Target, an ACT domain-containing protein: MRVKQISIFLENKKGRLWKALSTLAEAGINLRALSLADTSEFGILRLIVPEPQEAAAVLEDKGFVVKIKDVVAVEMDDRPGGLSSILEVLKDYDLNLDYIYAFVHEKKDKAILFMSTEDLDALEGALRDAGVRMVPPEEVYSL

Starting binder: SDEEKFRLLRRKARRRARRAGFDASEDTLEELVVLSNGDRLTAIYKVSSPDGSIDLFLALILDDDGIRISFSYSFHN

Computed backbone of the complex, before any changes:
Amino acid sequence: MRVKQISIFLENKKGRLWKALSTLAEAGINLRALSLADTSEFGILRLIVPEPQEAAAVLEDKGFVVKIKDVVAVEMDDRPGGLSSILEVLKDYDLNLDYIYAFVHEKKDKAILFMSTEDLDALEGALRDAGVRMVPPEEVYSL
Amino acid sequence: SDEEKFRLLRRKARRRARRAGFDASEDTLEELVVLSNGDRLTAIYKVSSPDGSIDLFLALILDDDGIRISFSYSFHN
Repeated sequence: MRVKQISIFLENKKGRLWKALSTLAEAGINLRALSLADTSEFGILRLIVPEPQEAAAVLEDKGFVVKIKDVVAVEMDDRPGGLSSILEVLKDYDLNLDYIYAFVHEKKDKAILFMSTEDLDALEGALRDAGVRMVPPEEVYSL
Repeated sequence: SDEEKFRLLRRKARRRARRAGFDASEDTLEELVVLSNGDRLTAIYKVSSPDGSIDLFLALILDDDGIRISFSYSFHN
């Protein structure tokens, strides 16, 4: 079960982050989750949206460089130790995670952890073996 | 008002940062974006570990469905 994620590459420029988010808001595109990471040369904005192809097209029309890729979403307890419990389960599976980020709704006890790796089949297999609940895309988009 | 709602989002961002083990005093939470568009407010904050080796990014969205929070870590050598 895989979720589509948009990656937007941001030059280290004042206002580019604001412009990307404003563009999506003006187009009426609902965000479900958002992650920001920096490198020495640029930032990467990662988004979970219900209609990733539409969001990518809107951003590309404004000159943004956009990629869509698959990630896996897992259910996690929203309390101390929730993240480390999942990472502990996975440490024996020789997985090289590219990145992770989490999403919570304020009034819920559960969170969703998004994970990326080059070998998504191996990640899904490890999660099944460990009994970690993977969240289907339709449930992610309804949050 | 939008001002009151953004103050609420900042307060929740500080609370979440503290749960993650970061010092989230009033001056340590850097505001990267605040955006109001109709019924949706978006705020993004950054807080760094004391030695600068880890950044925590917090993105908060307030709309008719409530408050949603995303958080991620960036590591520096």

All structures and outcomes here are computed predictions, not measurements.

## Design 1: I69M/S70V

The I69M/S70V variant is predicted to lose strength against the starting binder. Originally, binder Ile69 pairs backbones with target Val104, and binder Ser70 hydrogen-bonds to the backbone of target Leu34. The variant has no reliable pose to explain the loss, and is dropped.

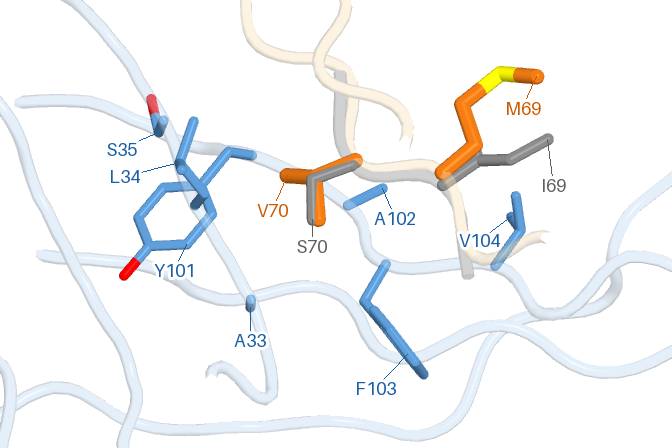
I69M/S70V near target Leu34 and Val104, with old side chains gray, new ones orange and target residues blue. Each close-up shows one of several predicted models, with close polar atoms joined by dashes; the text counts only contacts that most of the models share.

## Design 2: I69M

With I69M alone, predicted binding stays about where it was. Methionine preserves the fourth strand's pairing and packing with target Val104, so the previous loss probably involved S70V, alone or in combination. The starting binder stays.

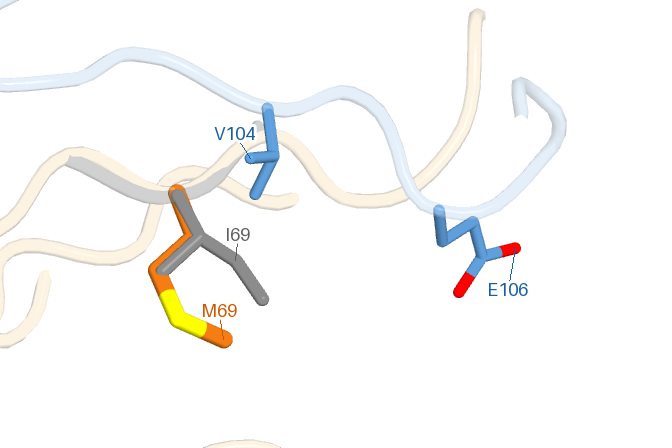
I69M beside target Val104 and Glu106.

## Design 3: R40Q/I69M

R40Q/I69M is predicted to bind more strongly than the starting binder. On the second strand, Arg40 hydrogen-bonded to the backbone of target Ile29; Gln40 bonds to that of Leu31 and rests against Asn30. Binder Asn37 also gains a bond to target Asn30. Since I69M alone was neutral, the shorter, uncharged glutamine probably drives the gain. Both changes are kept.

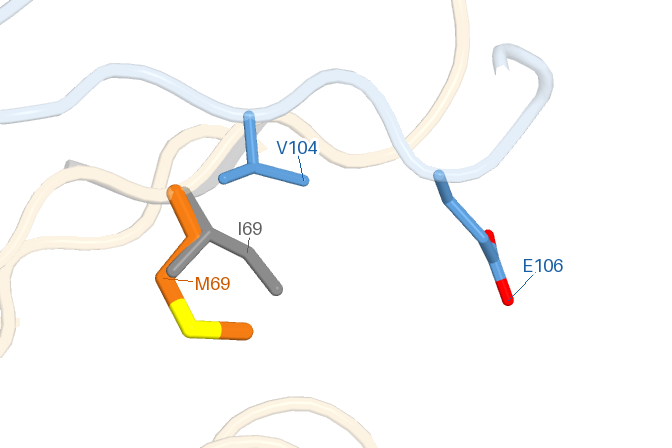
I69M, one of this design's changes, near target Val104 and Glu106.

## Design 4: S70W/S72H

Carrying S70W/S72H, the binder forms a far weaker predicted interaction than the best design so far. The two serines hydrogen-bonded to the backbone of target Leu34 and Leu36. No dependable pose emerges, and the rings may be too bulky here.

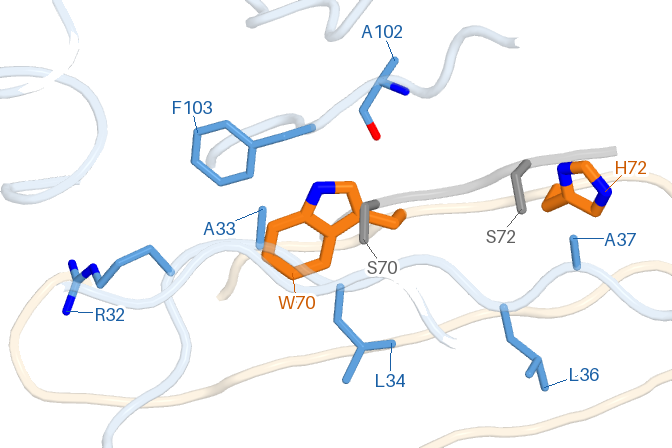
S70W/S72H near target Leu34, Leu36 and Phe103.

## Design 5: R16A/S74V

The R16A/S74V variant loses predicted strength against the best design so far. Alanine removes the salt bridge from the binder's helix to target Asp78. Val74 touches target Ala37 and Asp38 but cannot make serine's hydrogen bond to the Asp38 backbone. Either lost polar contact could matter.

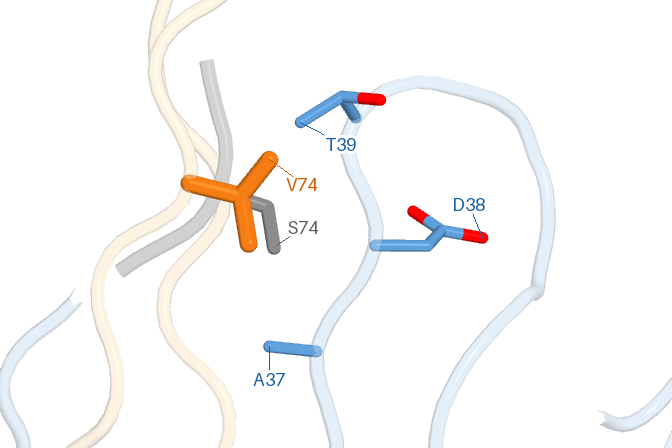
S74V beside target Ala37 and Asp38.

## Design 6: L35H

With L35H, predicted binding gets better. On the first strand, Leu35 touched only Leu21 of the target's helix. His35 lies against target Trp18, Leu21 and Ser22 and hydrogen-bonds to Ser22. A polar ring seems to suit this partly greasy, partly polar surface, and it is carried forward.

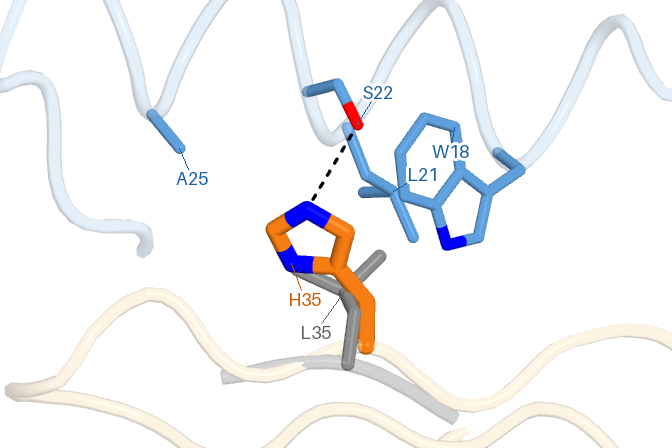
L35H against target Trp18, Leu21 and Ser22.

## Design 7: F71Y

The F71Y binder is predicted to bind more strongly than the best design so far, and replaces it. Like phenylalanine, Tyr71 pairs backbones with target Ala102 and packs against it. The hydroxyl shows no new bond, but binder Ile67 gains a backbone hydrogen bond to target Glu106, and Ser72 meets target Tyr101. The strand may settle better.

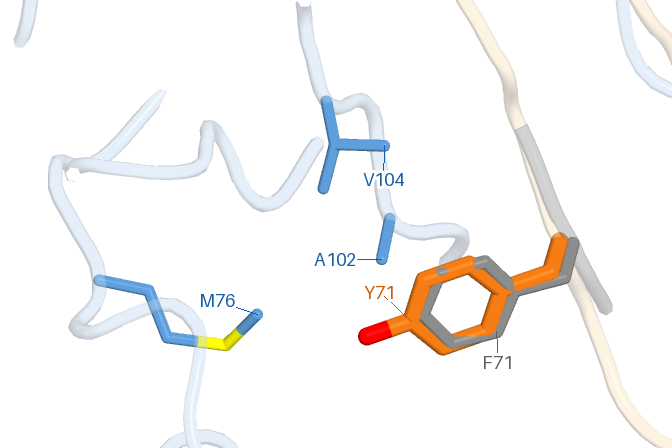
F71Y near target Met76, Ala102 and Val104.

## Design 8: R19Q

Carrying R19Q, the binder roughly matches the best design so far in predicted strength. Glutamine gives up the salt bridge to target Asp78, suggesting that this contact from the helix is dispensable here. Arg19 stays.

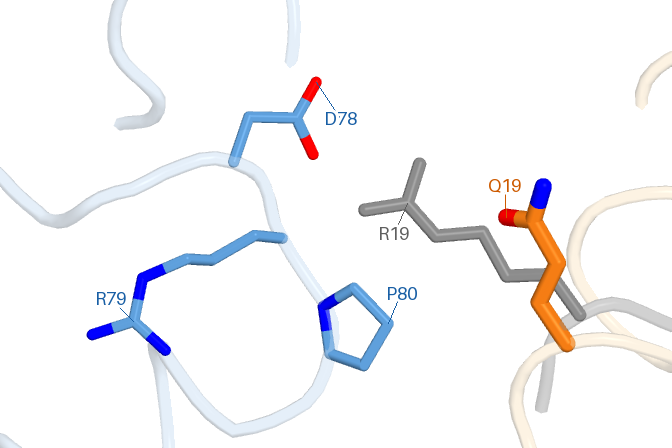
R19Q near target Asp78, Arg79 and Pro80.

## Design 9: I67L/S70K

The I67L/S70K variant loses much predicted strength against the best design so far. Binder Ile67 paired with target Glu106, and Ser70 bonded to the backbone of target Leu34. No trustworthy pose remains. Lysine may be too long and charged for this largely hydrophobic site, though I67L could contribute.

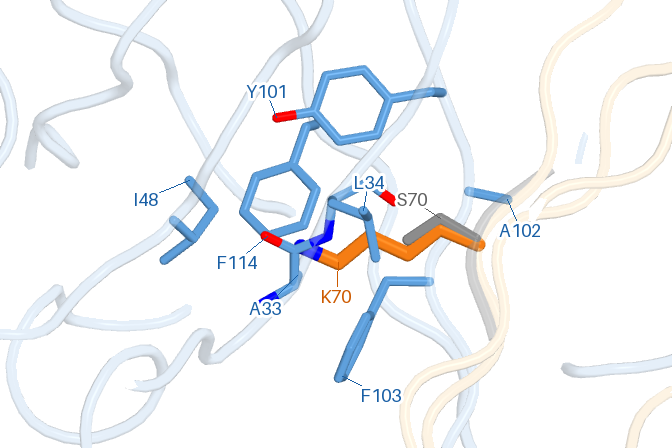
S70K, laid onto the earlier design's pose, near target Leu34, Tyr101 and Phe103.

## Design 10: G66N/R68L

With G66N/R68L, predicted binding gets far worse. Loop residue Asn66 reaches target His105, where glycine only grazed Glu106. Leu68 still touches target Phe103 and His105 but loses arginine's hydrogen bonds to the backbone of target Leu31 and Arg32. The binder's bonds to target Asn30 also disappear. Arginine's polar reach may matter, as may glycine's flexibility.

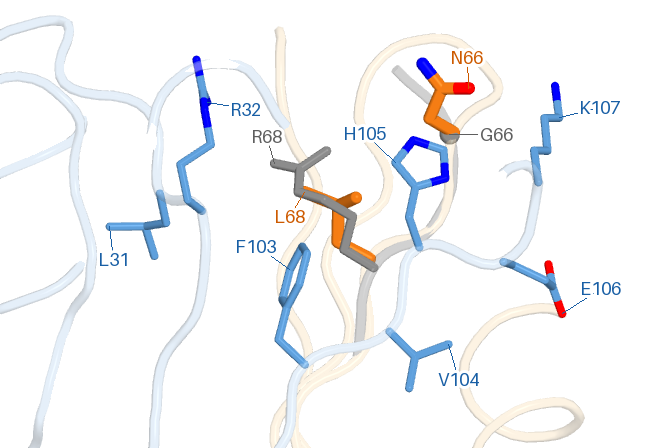
G66N/R68L near target Arg32, Phe103 and His105.

## Design 11: T42I/S70V

T42I/S70V is predicted to bind more strongly than the best design so far, and both changes are kept. On the second strand, Ile42 adds target Leu31 to threonine's contacts with Leu21 and Leu34. Val70 trades serine's hydrogen bond for packing against target Ala33, Leu34, Ser35, Tyr101 and Phe103.

Both branched side chains plausibly fill hydrophobic space, but neither is isolated. S70V also appeared in the weaker first design, so its effect may depend on the surrounding sequence.

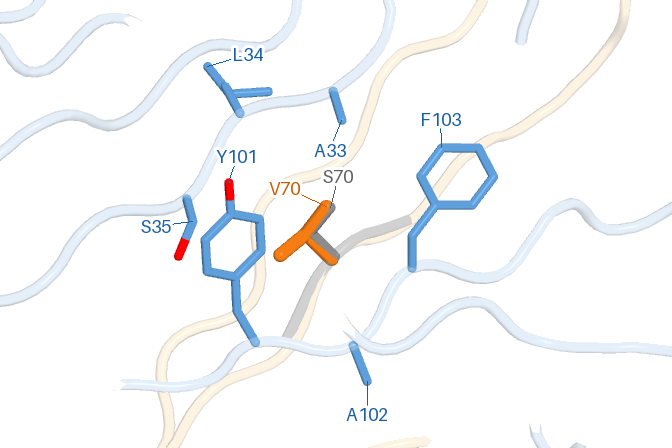
S70V among target Ala33, Leu34, Ser35, Tyr101 and Phe103.

## Design 12: K12R/S72N

Carrying K12R/S72N, the binder forms a stronger predicted interaction than the best design so far. In the helix, Lys12 hardly reached target Glu106, whereas Arg12 forms a salt bridge with it. Asn72 keeps serine's contact with target Tyr101 and adds hydrogen bonds to Ser35 and the Leu36 backbone. Either added reach could help, and both changes go forward.

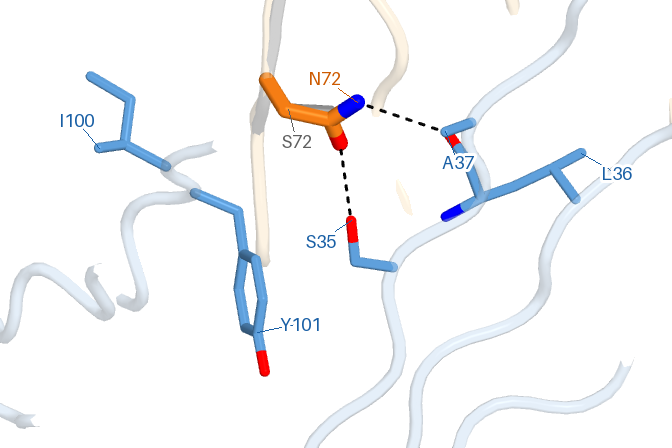
S72N beside target Ser35, Leu36 and Tyr101.

## Design 13: R19G/R68E

The R19G/R68E variant loses much predicted strength against the best design so far. Gly19 abandons target Asp78 and may loosen the helix. Glu68 removes a like-charge pairing with target Arg32, but loses arginine's packing and hydrogen bond with target Leu143. Since R19Q was tolerated, losing the Asp78 salt bridge alone seems an unlikely explanation.

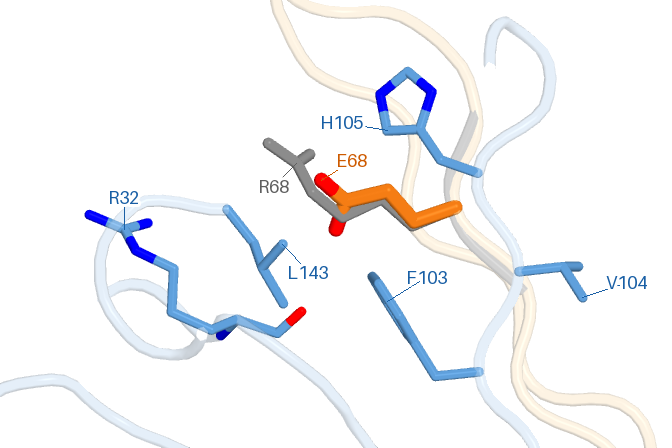
R68E near target Arg32, Phe103, His105 and Leu143.

## Design 14: Q40G

With Q40G, predicted binding gets far worse. Glycine loses glutamine's contact with target Asn30 and its bond to the Leu31 backbone. Binder Ile42 and Ile44 also lose some packing, suggesting that Gln40 helps seat the whole strand.

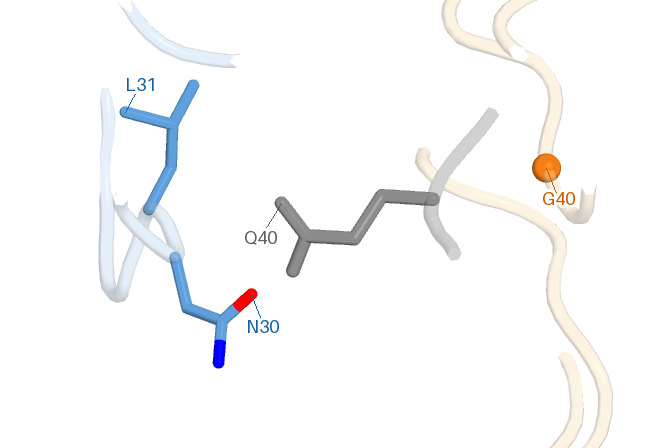
Q40G beside target Asn30 and Leu31.

## Design 15: D39T

The D39T binder is predicted to bind about as strongly as the best design so far. In this loop, threonine touches target Asn30 without aspartate's hydrogen bond, which therefore seems optional. Asp39 stays.

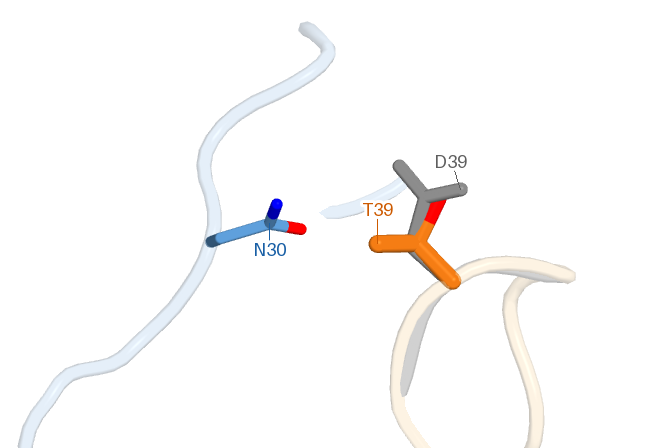
D39T beside target Asn30.

## Design 16: R19N/Q40L

Carrying R19N/Q40L, the binder forms a far weaker predicted interaction than the best design so far, with no convincing pose. Arg19 engaged target Asp78, and Gln40 bonded to the backbone of target Leu31. Leucine's side chain cannot make that bond. Given R19Q and Q40G, position 40 is the likelier cause, though unproven.

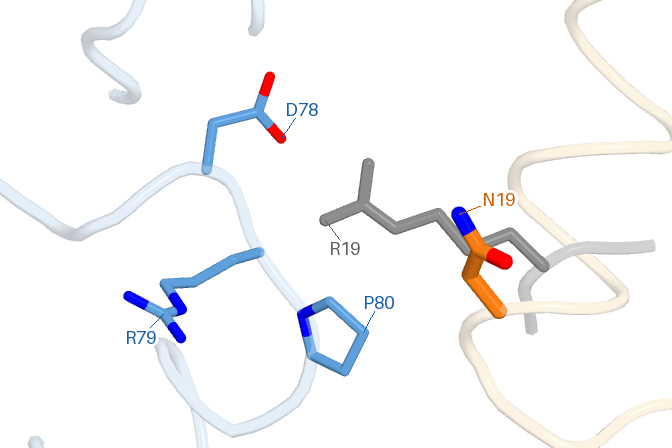
R19N near target Asp78, Arg79 and Pro80.

## What this target wants

The best design overall is design 12, carrying K12R/L35H/R40Q/T42I/I69M/S70V/F71Y/S72N and predicted to bind far better than the starting binder.

Final sequence: SDEEKFRLLRRRARRRARRAGFDASEDTLEELVVHSNGDQLIAIYKVSSPDGSIDLFLALILDDDGIRMVYNYSFHN

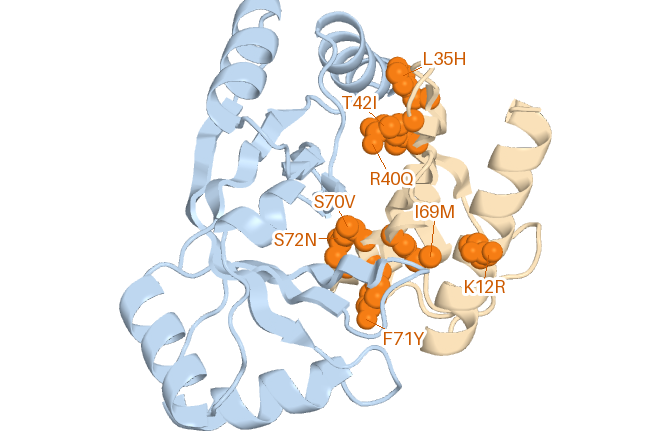
The final complex, with the target pale blue, the binder pale orange and changed side chains as orange spheres.

The predictions favor a binder whose residues 67, 69 and 71 pair backbones with target Glu106, Val104 and Ala102, with tyrosine at 71. Hydrophobic binder residues at 33, 42, 44, 57, 59 and 61 cover target Leu17, Leu21, Leu31, Leu34 and Leu36. Valine fits at 70, at least alongside Ile42.

Around this core, the clearest preferences are for binder Gln40, bonding to the backbone of target Leu31, and His35, against the target's helix. Evidence from paired changes also favors binder Asn72 near target Ser35, Arg12 and Arg16 facing target Glu106 and Asp78, and Arg68 despite the nearby target Arg32.

Binder positions 19, 39 and 69 tolerate the single changes tried. The predictions argue against glycine at 40 and, less certainly, against leucine there, large side chains at 70 and replacing Arg68.